# Side-chain swaps in a minibinder against a Desulfovibrio c-type cytochrome

The target was a c-type cytochrome from an unclassified Desulfovibrio, possibly a single domain of it.

Target sequence: MPATWKKYGWAVAAFVALAAAQVHASSNNPLVGEKLYKESCMACHTEEPAGMMGASTALLVKRMHTVKAMKAPENKVAHMQKVLKTFSDQEITDIAVYLNGMR

Starting binder: GELHIDVFPRGPTGLSVFITPDPDSDADLRRLYLNLETGEVLEIPGARERYERFRAVFSEEERRRALEEFLADPEARRRAIEAYRELVRQ

Predicted complex (target, then binder):
Amino acid sequence: MPATWKKYGWAVAAFVALAAAQVHASSNNPLVGEKLYKESCMACHTEEPAGMMGASTALLVKRMHTVKAMKAPENKVAHMQKVLKTFSDQEITDIAVYLNGMR
Amino acid sequence: GELHIDVFPRGPTGLSVFITPDPDSDADLRRLYLNLETGEVLEIPGARERYERFRAVFSEEERRRALEEFLADPEARRRAIEAYRELVRQ
């Protein structure tokens, strides 16, 4: 099997991921959150989303996970769900921290 | 050198573009957001962790259409390549 196959690195990465879990310092990053918001959210939610600005980080995280887990979402919610499915839990938290800190 | 590019739809007006000179290495893999309406380009962290998730979330058809949209837009291609080269120059 040629060494060009990144998926076999994933089996090694699973073992390294146990070690890397010790490296994953859990620190929330609003600068990353801002970039993710601009990339993925702002086109629909705008630059100053009144219903989310300053809201509790925990509430925002819960809302995003609720949408991510929603069954049979339609229209805009289905689009939002698909976007959220591309994020890790940490990325969702970073977005929430960014929104909480707006103003 | 030649660049390997994979493209995914991102929001109503944008693309997520993964670029690497070597698909067998993650060292120079970068992820860019391109807004096709405004011309905005953002480097998004976490390219290594995100590539496989993007491949899992988006269908082959969605990826094909995103690639077609990228290839049909010479300005988007120029901005993506320029941004990529600036990132790896650092």

All structures and effects on binding were computed, and none was tested experimentally.

## R31K, F54Y and V57P

Together, the binder swaps R31K, F54Y and V57P were predicted to be very harmful, so the starting design remained the baseline. R31 had formed a salt bridge with target E39, while F54 and V57, in helix 1, lay against target T86. The variant could not be placed reliably; proline may have disrupted that helix.

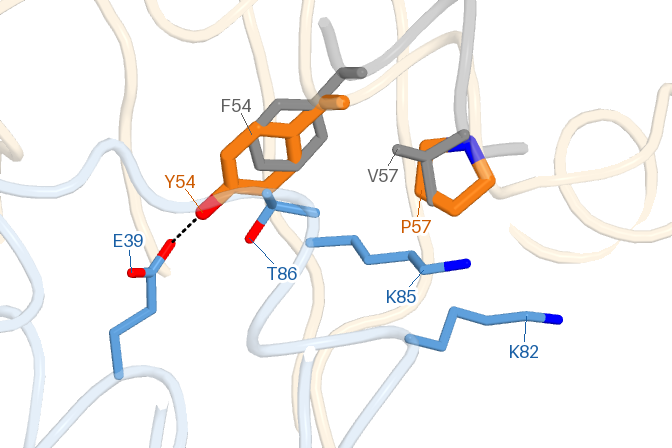
V57P and F54Y near target E39, K82, K85 and T86, with old side chains gray, new ones orange and target residues blue. In every panel, a dashed line is a polar contact in that particular model; only those that persist from model to model count as bonds in the text.

## H4R, L42F and I44V

H4R, L42F and I44V were expected to enhance affinity and were carried forward. On strand 4, L42 had touched only target K38, whereas F42 also reached K35 and E39, plausibly because its broad ring covered their aliphatic stems. The smaller V44 kept target E39 but lost K35, and binder position 4 had no lasting contact either way.

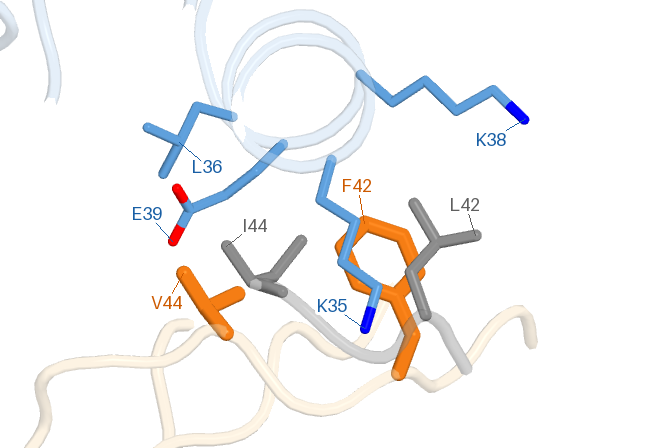
L42F and I44V beside target K35, L36, K38 and E39.

## P12A, Y33I and F42Y

The step combining P12A, Y33I and F42Y was far inferior by the score. Binder P12 had rested on target A43, and both aromatic rings on target E39. No dependable pose emerged, leaving the smaller side chains and the added hydroxyl all under suspicion.

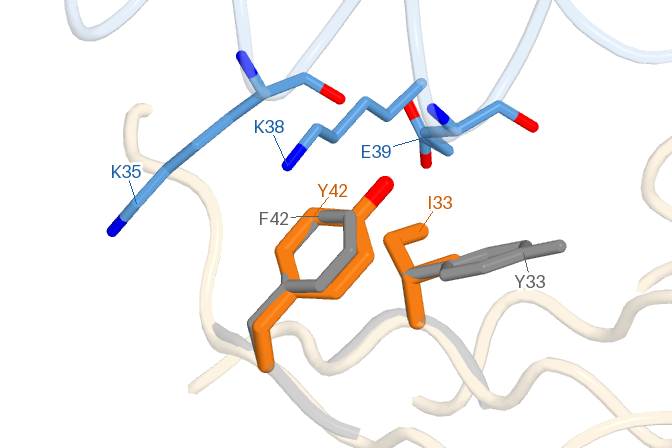
F42Y and Y33I, overlaid on the earlier pose, near target K35, K38 and E39.

## R31D, F54M and V57I

R31D, F54M and V57I were expected to hurt severely. In this baseline, binder R31 paired with target E91, which aspartate might repel. The other swaps reshaped the helix face covering target T86, but the complex was too uncertain to reveal new contacts.

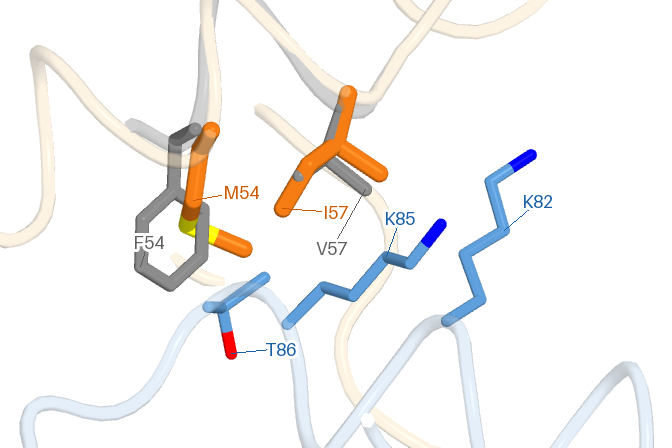
V57I and F54M, overlaid on the earlier pose, near target K82, K85 and T86.

## D6E, P21R, A56E and A80V

With D6E, P21R, A56E and A80V, the design was superior by the score and became the baseline. None of these positions consistently touched the target before or after. Elsewhere, binder R50 gained a hydrogen bond to the backbone of target T86, and binder F58 settled against that threonine. The contacts did not explain how the swaps brought this about.

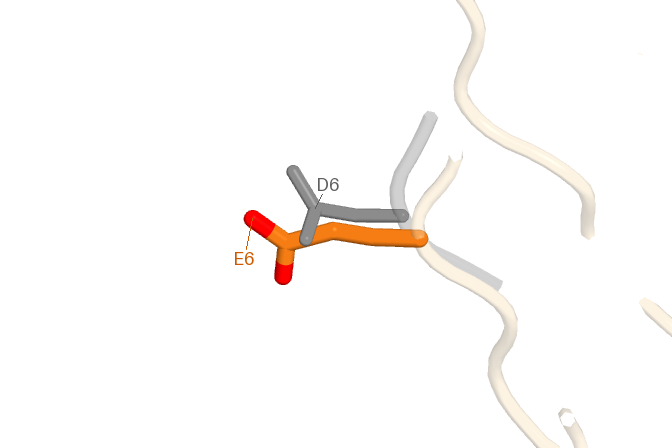
D6E, with no target residue close enough to draw.

## R50N, V57I and E62L

A large loss of affinity was expected from R50N, V57I and E62L. In a shifted pose, N50 offered target E91 a hydrogen bond in place of a salt bridge, I57 only grazed target K85 and T86, and L62 gave up the salt bridge to target K82. Losing complementary charges probably contributed.

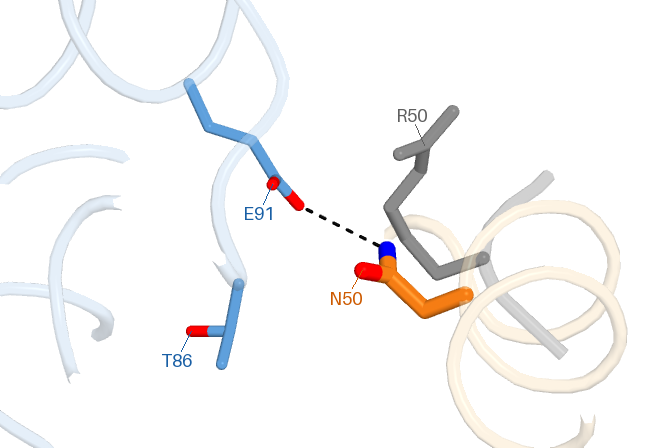
R50N near target T86 and E91, with the old binder overlaid on the new pose.

## E43M, V57F and F58H

E43M, V57F and F58H were predicted to be strongly harmful. Binder E43 had made a backbone hydrogen bond with target K35, while V57 and F58 had covered target K82 and T86. The new pose was unresolved; a bulkier residue 57 beside a more polar residue 58 may have fitted poorly.

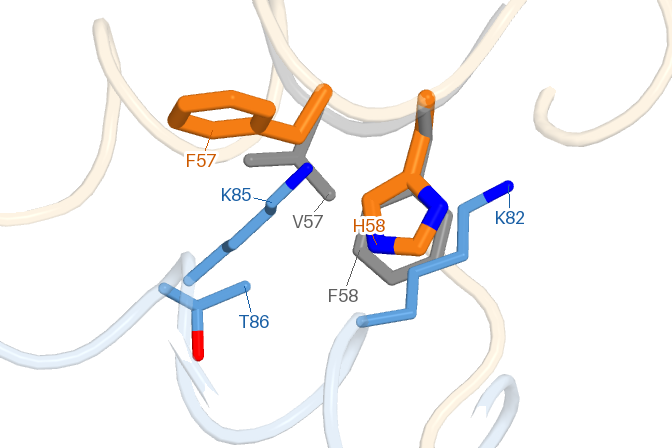
V57F and F58H, overlaid on the earlier pose, near target K82, K85 and T86.

## L29P, R31F and E86R

The swaps L29P, R31F and E86R were predicted to be helpful and joined the baseline. None of the new residues held a steady target contact, and R31's salt bridge, by then back with target E39, disappeared. As the pose shifted, binder R50 paired with target E39 as well as E91, and binder R53 reached target F87 and the T86 backbone. This rearrangement may have outweighed the contacts lost.

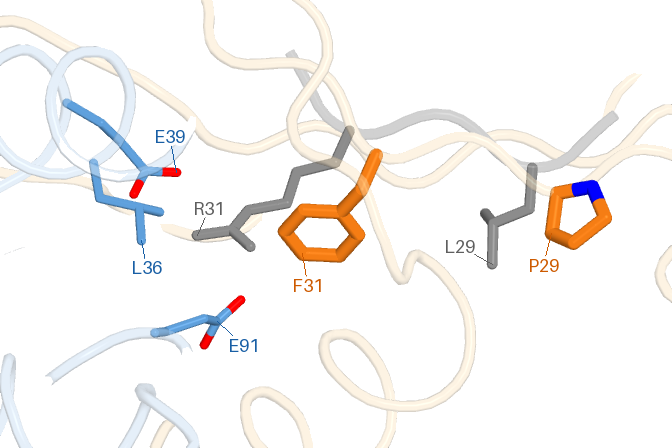
R31F and L29P with target L36, E39 and E91.

## Y33W, E40D, E43L and F58Y

Y33W, E40D, E43L and F58Y made the design far inferior by the score. Binder E40 had formed a salt bridge with target K38, which the shorter aspartate might not reach. Larger rings could also have crowded target E39 and T86, though no trustworthy pose confirmed either idea.

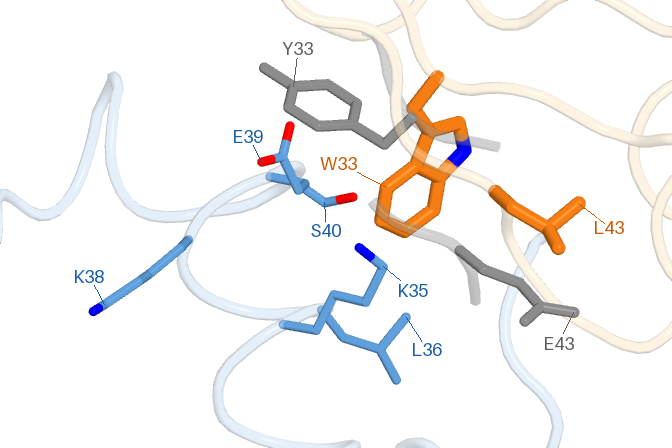
Y33W and E43L near target K35, L36, K38, E39 and S40.

## E40K, R50L and V57S

E40K, R50L and V57S were expected to reduce affinity sharply. They put a like charge opposite target K38, removed the arginine serving target E39 and E91, and shrank the nonpolar surface against target K82, K85 and T86. Any of these could explain why no convincing complex was found.

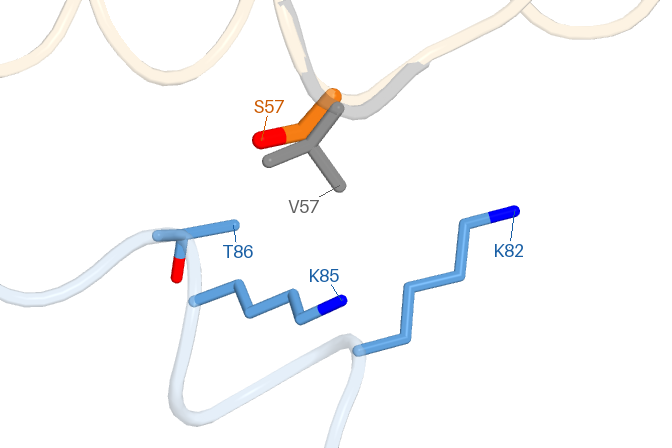
V57S, overlaid on the earlier pose, near target K82, K85 and T86.

## Y33N, R53N and F54G

Considerable harm was predicted for Y33N, R53N and F54G. The rings meeting target E39 and T86 were gone, as was an arginine spanning target T86, F87, S88 and E91. The variant's placement was uncertain, and its smaller residues presumably lacked the reach to replace them.

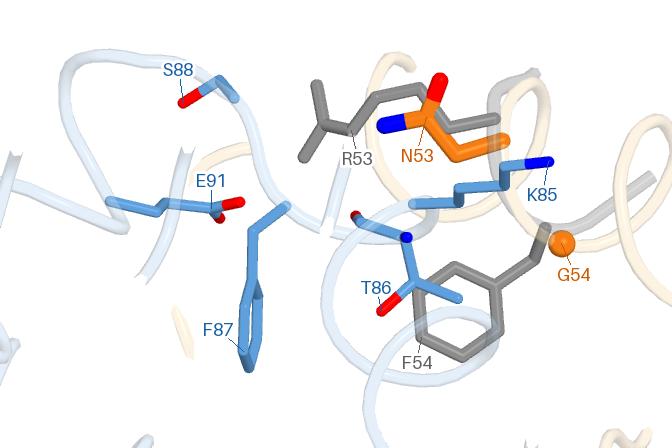
R53N and F54G, overlaid on the earlier pose, near target T86, F87, S88 and E91.

## P45R, R53P and F54H

The step introducing P45R, R53P and F54H was expected to hurt greatly. The binder adopted a different pose, in which R45 lost the proline's contact with target V32 and P53 merely brushed target K85 and T86, although H54 still met T86. Proline removed the charge facing target E91 and may have distorted helix 1.

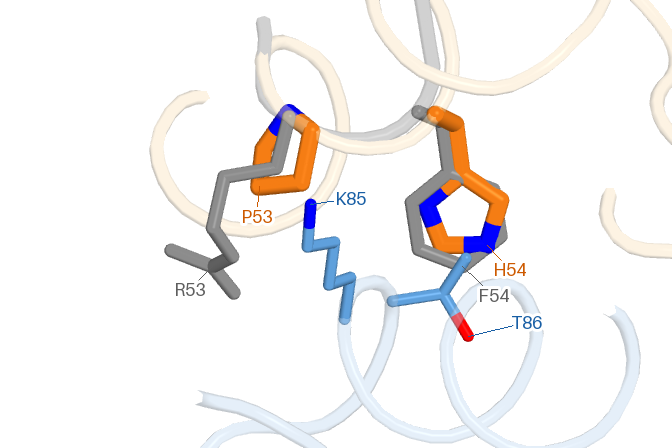
R53P and F54H near target K85 and T86, with the old binder overlaid on the new pose.

## E43I, R50N and R53P

By the score, the variant with E43I, R50N and R53P was markedly inferior. It lacked the helix 1 arginines that had paired with target E91, and it found no reliable position. That loss seemed a likelier cause than E43I, since binder E43 had bonded to target K35 through backbone.

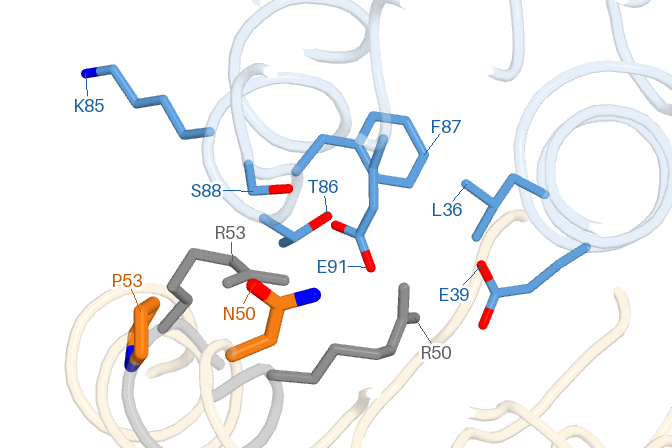
R50N and R53P, overlaid on the earlier pose, near target E39, T86, F87 and E91.

## F42A, E43P and P45K

F42A, E43P and P45K were predicted to be highly harmful. In and just after strand 4, they removed the ring lying across target K35, K38 and E39 and the proline touching target V32. The new proline, lacking an amide hydrogen, may also have disturbed the backbone bond to target K35, but the pose was indeterminate.

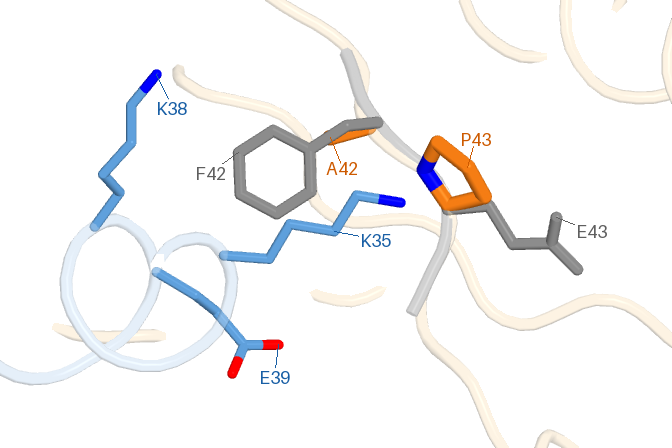
F42A and E43P, overlaid on the earlier pose, near target K35, K38 and E39.

## R10A, F42E and V57S

R10A, F42E and V57S were expected to reduce affinity substantially. On strand 1, R10 had formed a salt bridge with target E39 and hydrogen bonds with target S40 and T86, which alanine's side chain cannot supply. E42 might also repel target E39, although no credible pose was available to check.

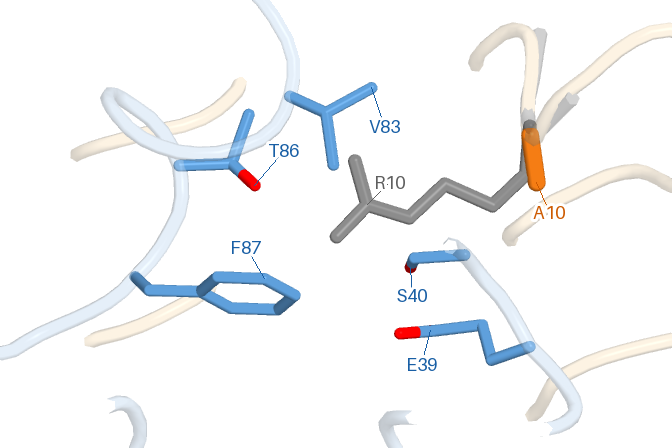
R10A, overlaid on the earlier pose, near target E39, S40, V83, T86 and F87.

## R10Y, P12M, Y33R and R50Y

The combination of R10Y, P12M, Y33R and R50Y was far inferior by the score. Y10 and Y50 made hydrogen bonds to target E39 and E91, respectively, where the arginines had made salt bridges. R33 paired with target E91 and M12 reached target H79, but the pose shifted, and strand 4 lost its hold on target K38 and its backbone bond to K35. The new contacts apparently did not compensate.

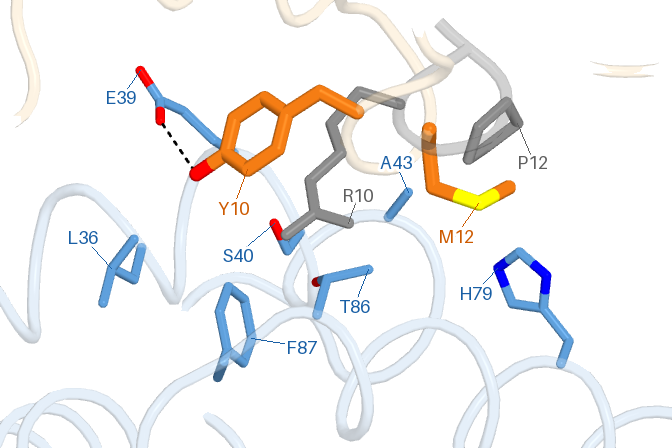
R10Y and P12M near target E39, S40, A43, H79 and T86.

## The accumulated swaps

The best design carried H4R, D6E, P21R, L29P, R31F, L42F, I44V, A56E, A80V and E86R. It was far superior to the start by the score, with a confidently predicted interface.

Final binder: GELRIEVFPRGPTGLSVFITRDPDSDADPRFLYLNLETGEVFEVPGARERYERFREVFSEEERRRALEEFLADPEARRRVIEAYRRLVRQ

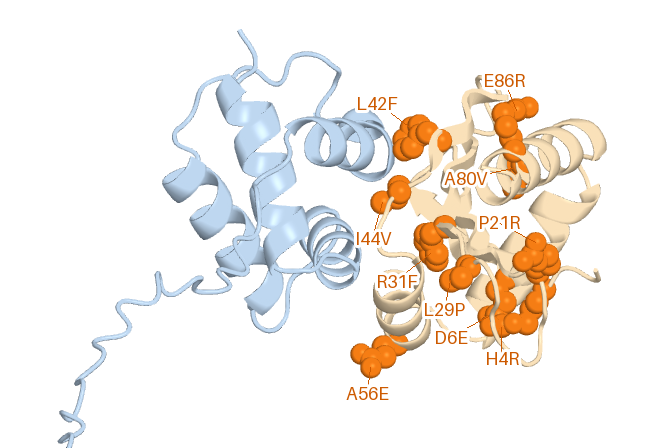
The final complex, with the target pale blue, the binder pale orange and side chains that differ from the start as orange spheres.

Because swaps always came in groups, preferences at single positions remained inferences. The predictions favored arginines at binder positions 10, 50 and 53, long enough to serve target E39, E91 and T86 between them, and glutamates at binder 40 and 62, opposite target K38 and K82. They also favored aromatic residues at binder 33 and 42, against the target helix bearing K35, K38 and E39, and a nonpolar patch of binder F54, V57 and F58 around target T86. At the edges, binder P12 and P45 met target A43 and V32, while binder E43 supplied a backbone bond to target K35.

Binder R31's salt bridge was dispensable, at least alongside its companion swaps. Otherwise, the predictions disfavored combinations that neutralized or reversed these paired charges, shrank the contacting rings, replaced binder V57, or put proline into helix 1 or strand 4.